The binder in this exercise, a nanobody, covers a helical surface of the flagellar secretion chaperone FliS from Gammaproteobacteria, where hydrophobic side chains lie among acidic and polar ones. All structures and binding effects described here come from computation, not measurement.

Target sequence: MSTSVIVNTHTETTTHHNPETITPYQVITLLLDGALERIDQAINHLSDGDIDEAAILVQKAVGIVGGLRESLNLSEGGEIADNLDALYEYIMSRLESISDDEPLIILAEVKNLLQEVYNGWDGISTSIK

Starting nanobody: QVQLVESGGGLVQAGGSLRLSCAASGSTSKPVLSGWYRQAPGKQRELVATINILGLTNYADSVKGRFTISRDNAKNTVYLQMNSLKPEDTAVYYCRHDAKVGGKWREYWGQGTQVTVSS

Modelled complex:
Amino acid sequence: MSTSVIVNTHTETTTHHNPETITPYQVITLLLDGALERIDQAINHLSDGDIDEAAILVQKAVGIVGGLRESLNLSEGGEIADNLDALYEYIMSRLESISDDEPLIILAEVKNLLQEVYNGWDGISTSIK
Amino acid sequence: QVQLVESGGGLVQAGGSLRLSCAASGSTSKPVLSGWYRQAPGKQRELVATINILGLTNYADSVKGRFTISRDNAKNTVYLQMNSLKPEDTAVYYCRHDAKVGGKWREYWGQGTQVTVSS
Repeated sequence: MSTSVIVNTHTETTTHHNPETITPYQVITLLLDGALERIDQAINHLSDGDIDEAAILVQKAVGIVGGLRESLNLSEGGEIADNLDALYEYIMSRLESISDDEPLIILAEVKNLLQEVYNGWDGISTSIK
Repeated sequence: QVQLVESGGGLVQAGGSLRLSCAASGSTSKPVLSGWYRQAPGKQRELVATINILGLTNYADSVKGRFTISRDNAKNTVYLQMNSLKPEDTAVYYCRHDAKVGGKWREYWGQGTQVTVSS
């Protein structure tokens, strides 16, 4: 027996019980919903004059859209994945430049785009059953 | 160097129809967002309809069921079919594209086309 340390690892049992109840598809839906919620909250804060809180929420939304973008399989996803990647990149660019101009207009536009993706995503979910 | 040219505006009686066209010229990537906006005298410009790169559409509540946005990618043209027109639809209608040019996202607007709905 060498002087090596024997490492005992215990599998995290709670994560195995229902791995199929949280699919990659459902994660995407949760991320879209989370981004929309942050954008709605940012709009409300801007309307109330809470500029610093709105900026925090916008940065959280950027991070979520970045996660959505990284979840795409560009090598195998074809035209739909490429188009969605372009749309997410555009959304991130608009949000990152939000302080340069009319933030409520930019947020409304981004909200519409994400809502359209969310609604289309939900329709895909319904047809896949 | 993207240029948008609207056409199809004019004078029409209430209840009538018009079809607006927005032709894009110049070298561009496929737009991620295309849309129609309108501005009536004394009012701020407002969204009418959009179509995104996925083909998904959105409409202002005031035009839902009456207006239809569509796209012909082969012709680089976006359309707005306007049915059941009302005097309150009177405005200058502007086409908008958002596209990546020279590695940067840019917002392009047409010059506008007048729509006048008489009662």

Residues are numbered sequentially along each chain, not by an antibody scheme. Each round makes one or two swaps in the parent sequence, the best binder so far, and is judged against it.

Round 1. How does p.Ile53Val alter the way the binder recognises the target?

Result: Predicted recognition worsens. This CDR2 position rests against target Asn83 with either side chain. Valine is one carbon smaller and may fill the space less well, though the contacts show no difference.

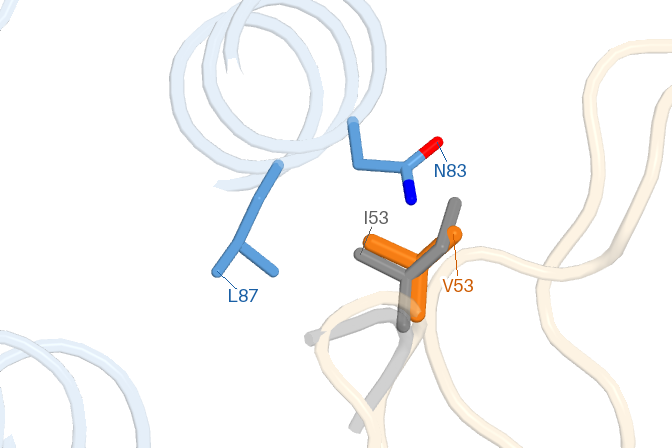
The p.Ile53Val swap near target Asn83 and Leu87, with the old side chain gray, the new one orange and target residues blue. In every panel, a dashed line is a polar contact in that particular model; the text follows the consensus of the predictions, so the two can differ.

Round 2. Does p.Asn52Gly leave binding intact?

Result: Yes, it is essentially untouched in the model. CDR2 gives up a hydrogen bond to target Glu116, suggesting that this bond is dispensable. Nearby, binder Ile53 picks up target Leu87 while binder Leu54 lets go of target Asn83. The parent sequence stays.

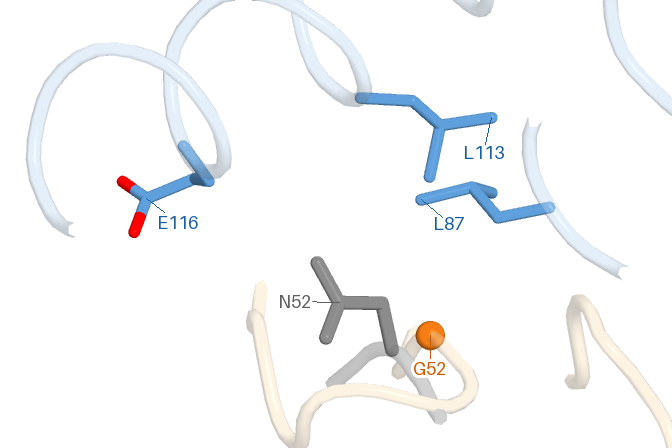
The p.Asn52Gly swap with target Leu87, Leu113 and Glu116.

Round 3. If the binder carried p.Ile53His and p.Trp105His, would its binding get stronger?

Result: No, it is predicted to weaken greatly. In the parent, CDR2's Ile53 touches target Asn83, and CDR3's Trp105 lies against target Ala86 and Tyr90. The variant cannot be placed reliably. Both histidines are more polar than what they replace, but their effects cannot be separated.

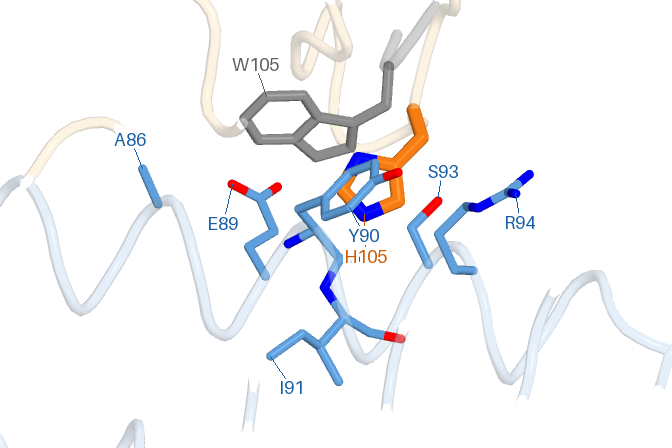
The p.Trp105His swap, overlaid on the parent's pose, near target Ala86, Glu89 and Tyr90.

Round 4. Would the binder bind better or worse after p.Asn52Gly and p.Leu56Ile?

Result: Neither, it is expected to be similar. The hydrogen bond to target Glu116 disappears again, while isoleucine leans on that glutamate as leucine did. Binder Lys30 gains a hydrogen bond to target Asn83, and binder Leu54 trades Asn83 for target Val117. Neither swap is kept.

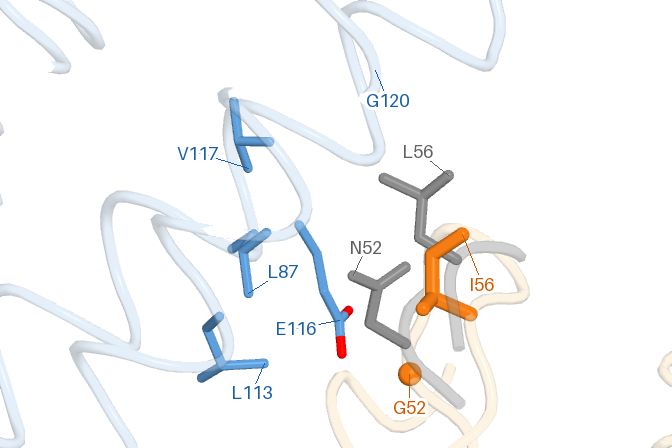
The p.Leu56Ile and p.Asn52Gly swaps with target Leu113, Glu116 and Val117.

Round 5. Which better describes the variant with p.Thr57Trp and p.Arg96Ser: a stronger binder than the parent sequence, or a weaker one?

Result: Neither; it is predicted to bind equivalently, but in a different pose. CDR3's Arg96 had formed a salt bridge with target Glu109, close to the like-charged target Arg94; serine instead hydrogen-bonds to target Lys60. In CDR2, Thr57 grazed target Glu116, whereas tryptophan brushes target Gly67 and Glu70. The tie says little about the original site, and the parent stays.

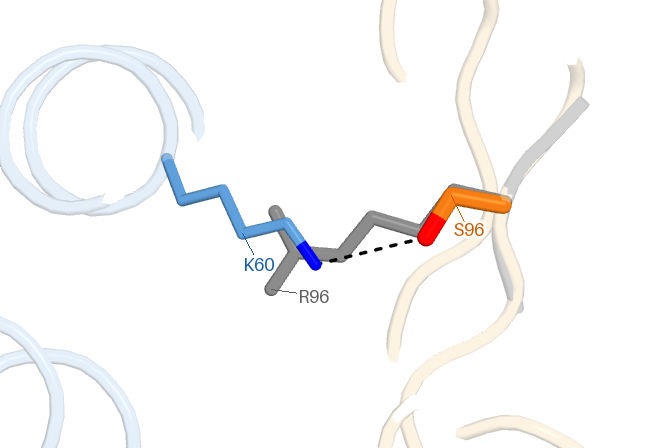
The p.Arg96Ser swap near target Lys60, with the parent overlaid on the variant's pose.

Round 6. What's the verdict on p.Arg96Tyr?

Result: Unfavourable, with much weaker predicted binding. No dependable pose emerges. Tyrosine cannot form the salt bridge to target Glu109, and its rigid ring may fit poorly where the flexible arginine lay.

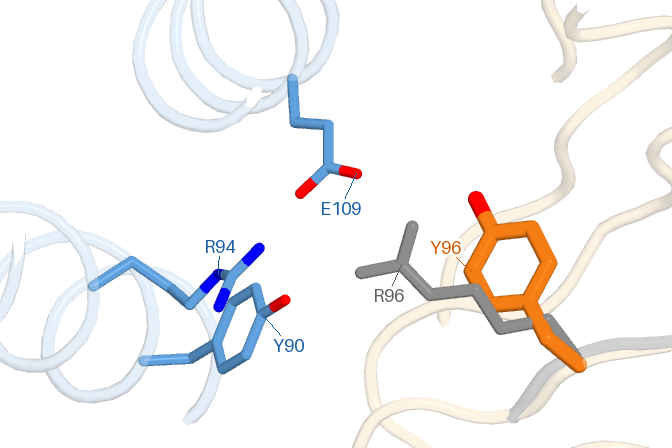
The p.Arg96Tyr swap, overlaid on the parent's pose, with target Tyr90, Arg94 and Glu109.

Round 7. How do p.Lys30Arg and p.Leu56Phe alter recognition of the target?

Result: Predicted recognition improves greatly. In CDR1, arginine keeps lysine's salt bridge to target Glu79. In CDR2, phenylalanine retains leucine's contact with target Glu116 and extends to Gly120 and Ile124, while binder Asn58 gains target Asn112. A ring plausibly suits the room left by a glycine on a helix, though neither swap is tested alone. Both enter the parent sequence.

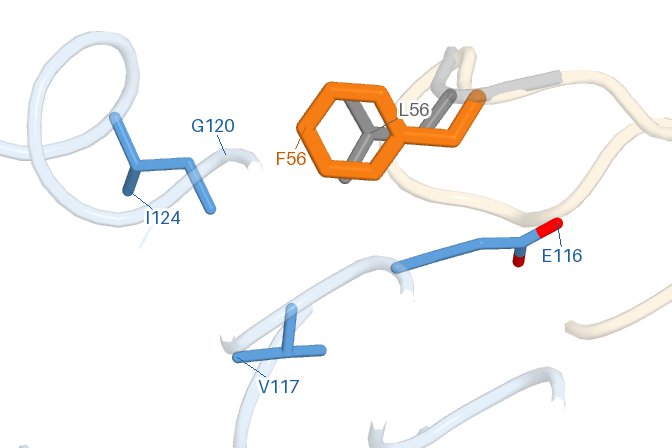
The p.Leu56Phe swap with target Glu116, Gly120 and Ile124.

Round 8. Do p.Asn52Lys and p.Trp105Val leave binding intact?

Result: No, they severely impair modelled binding, and the pose changes. Position 52 leaves target Glu116, its lysine hydrogen-bonding to the backbone of target Glu96 and touching Ser99. Trp105 had covered target Ala86, Glu89 and Tyr90, but valine finds no lasting partner. Either the longer lysine or the missing ring could be responsible.

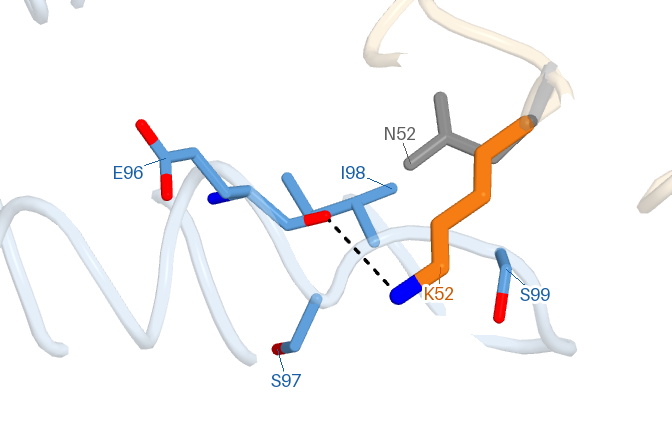
The p.Asn52Lys swap near target Glu96 and Ser99, with the parent overlaid on the variant's pose.

Round 9. If the binder carried p.Ile53Asp and p.Trp105Tyr, would its binding get stronger?

Result: No, it is expected to weaken sharply, and its placement becomes uncertain. Aspartate puts a charge where isoleucine met target Asn83, while tyrosine offers a smaller ring to target Ala86, Glu89 and Tyr90. This round alone cannot assign the loss to either swap.

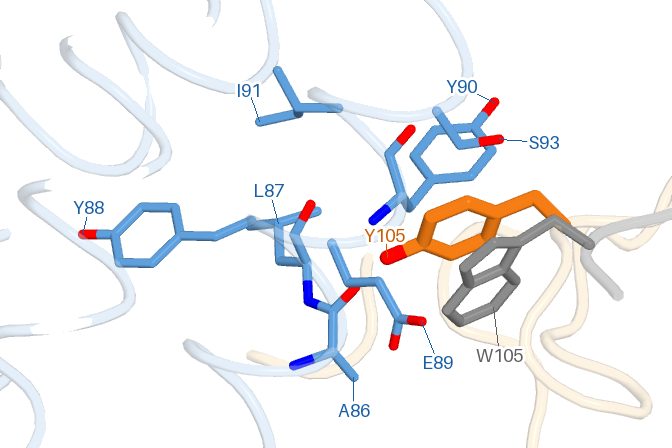
The p.Trp105Tyr swap, overlaid on the parent's pose, near target Ala86, Glu89 and Tyr90.

Round 10. Would the binder bind better or worse after p.Trp105Tyr alone?

Result: Better, by prediction. Tyrosine still lies against target Glu89 and Tyr90, and adds hydrogen bonds to Glu89 and the backbone of target Ala86, although binder Val32 loses target Leu87. The swap joins the parent sequence, and its success points to Asp53 as the problem in round 9.

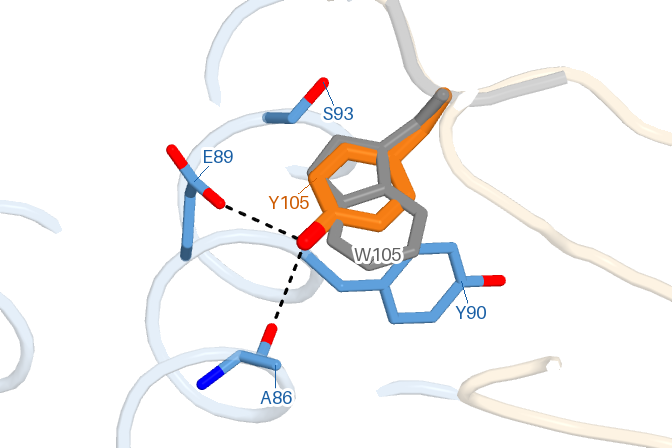
The p.Trp105Tyr swap with target Ala86, Glu89 and Tyr90.

Round 11. Is the p.Tyr105Gly variant a stronger binder than the parent sequence, or a weaker one?

Result: A much weaker one, as computed. The ring's packing and hydrogen bonds give way to a backbone hydrogen bond with target Ser93. Other contacts shift too: binder Arg96 loses its salt bridge, binder Leu54 loses target Leu87, and binder Asp98 approaches the like-charged target Glu109. The ring seems to steady the wider interface.

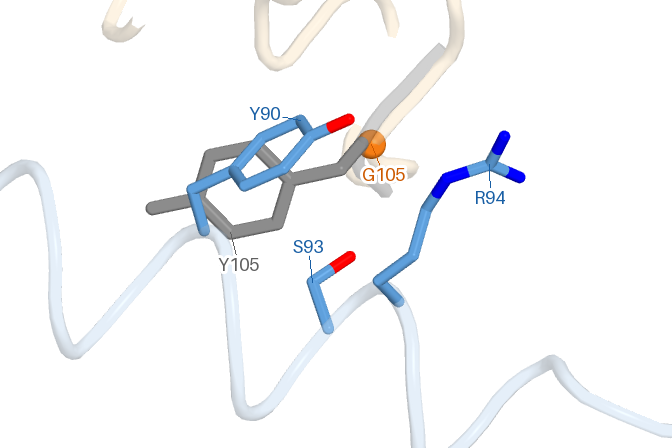
The p.Tyr105Gly swap near target Tyr90, Ser93 and Arg94, with the parent overlaid on the variant's pose.

Round 12. What's the verdict on p.Asp98Ile?

Result: Favourable: predicted binding improves. This CDR3 position gives up its hydrogen bond to target Tyr90 but stays in contact with it, and binder Leu33 gains target Glu109. A hydrophobic side chain probably suits the aromatic ring better than a charge that must shed water. The parent sequence takes on Ile98.

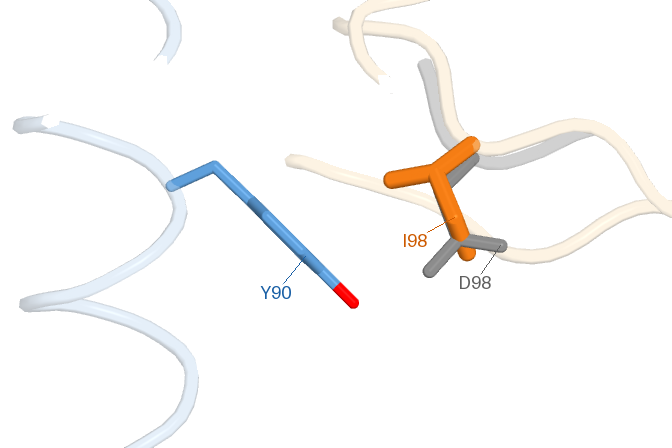
The p.Asp98Ile swap with target Tyr90.

Round 13. How does p.Leu54Asp alter the way the binder recognises the target?

Result: Modelled recognition worsens greatly. In CDR2, leucine nestles against target Asn83, Leu84 and Leu87. Aspartate hydrogen-bonds to Asn83 but abandons both leucines, and binder Phe56 slips off target Ile124. The polar bond apparently cannot repay the lost hydrophobic packing.

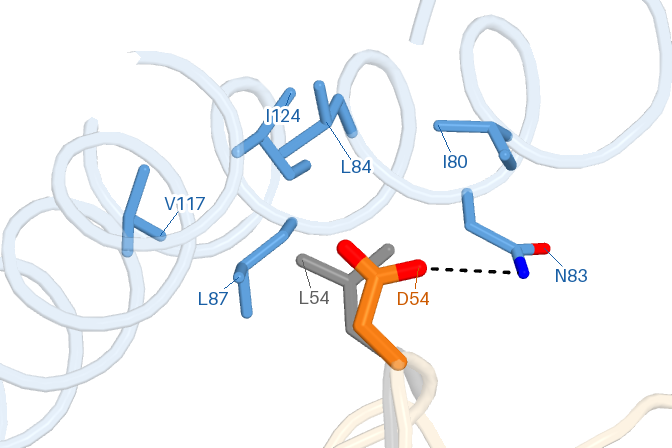
The p.Leu54Asp swap with target Asn83, Leu84, Leu87 and Ile124.

Round 14. Does p.Tyr105Phe leave binding intact?

Result: Yes, predicted binding is about the same. Removing the hydroxyl removes the hydrogen bonds to target Ala86 and Glu89, yet the ring still sits on Glu89 and Tyr90. Tyrosine's advantage over tryptophan may therefore owe more to ring size and fit than to those bonds. The parent keeps Tyr105.

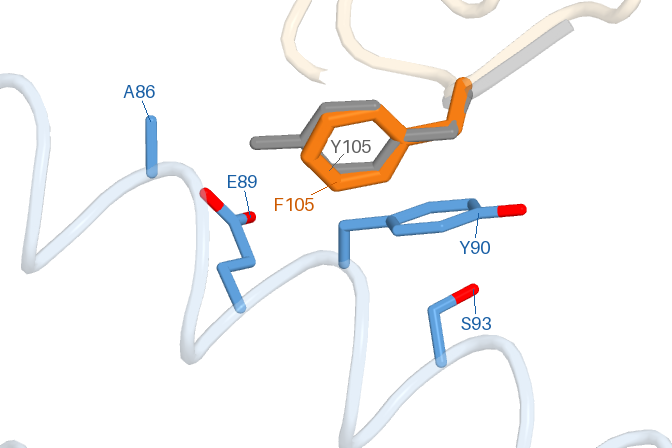
The p.Tyr105Phe swap with target Ala86, Glu89 and Tyr90.

Round 15. If the binder carried p.Leu33Tyr, would its binding get stronger?

Result: No, it is predicted to weaken greatly. This CDR1 position keeps its contact with target Glu109 and adds target Leu113. The contacts do not explain the loss, though the larger ring may crowd the interface.

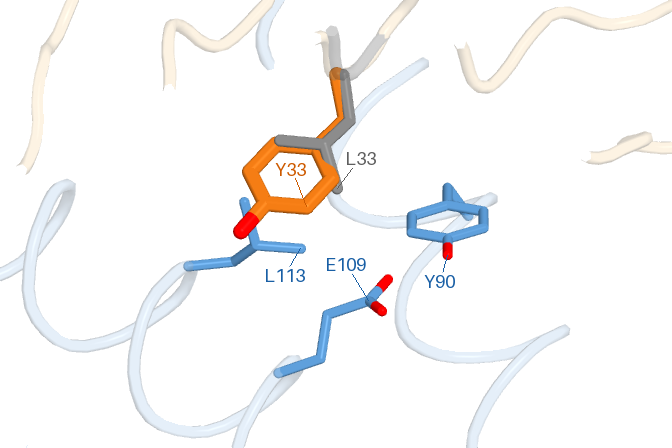
The p.Leu33Tyr swap with target Tyr90, Glu109 and Leu113.

Round 16. Would the binder bind better or worse after p.Asn52Phe?

Result: Far worse, by prediction, with no trustworthy pose. Phenylalanine cannot make asparagine's hydrogen bond to target Glu116, but glycine was tolerated without it, so bulk is the likelier cause.

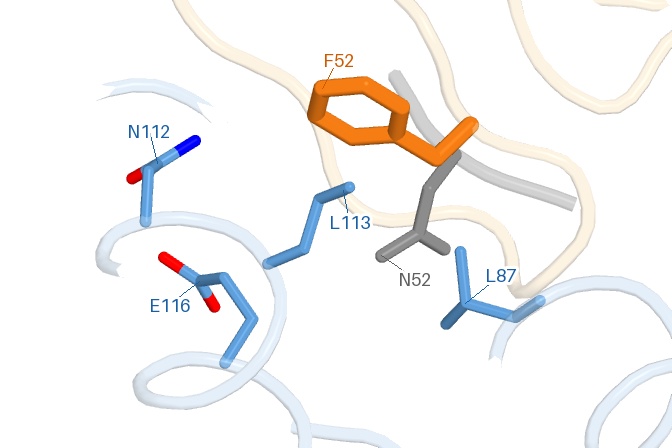
The p.Asn52Phe swap, overlaid on the parent's pose, near target Leu87, Leu113 and Glu116.

The best design overall is the one from round 12, carrying p.Lys30Arg, p.Leu56Phe, p.Asp98Ile and p.Trp105Tyr. It is predicted to bind far better than the starting nanobody, with a confidently modelled interface.

Final nanobody: QVQLVESGGGLVQAGGSLRLSCAASGSTSRPVLSGWYRQAPGKQRELVATINILGFTNYADSVKGRFTISRDNAKNTVYLQMNSLKPEDTAVYYCRHIAKVGGKYREYWGQGTQVTVSS

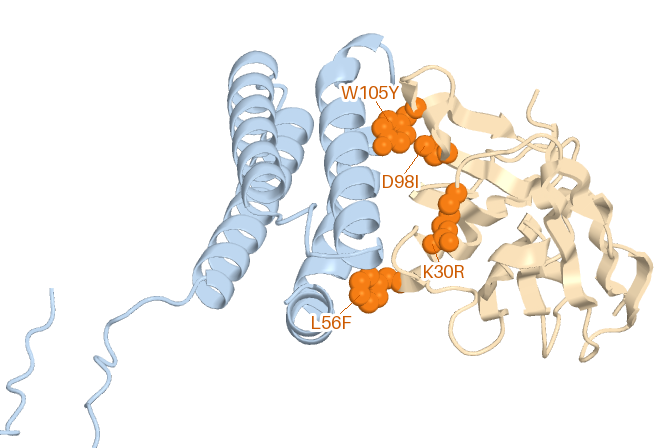
The whole final complex, with the target pale blue, the binder pale orange and side chains that differ from the start as orange spheres.

For this target, the predictions favour hydrophobic packing supported by salt bridges. In CDR2, they favour isoleucine at 53 beside target Asn83, leucine at 54 against target Leu84 and Leu87, and phenylalanine at 56 reaching target Gly120 and Ile124, the last tested only together with Arg30. In CDR3, target Tyr90 is best served by isoleucine at 98 and tyrosine or phenylalanine at 105. Binder Arg30, Arg96 and Lys100 pair with target Glu79, Glu109 and Glu89 respectively, though Lys100 is never varied.

The predictions argue against aspartate at binder positions 53 and 54, shortening Ile53, stripping the ring from 105, and placing aromatic rings at 33, 52 or 96. Position 52 appears to need a small side chain more than a hydrogen bond, and across this surface a good fit seems to count for more than an extra polar contact.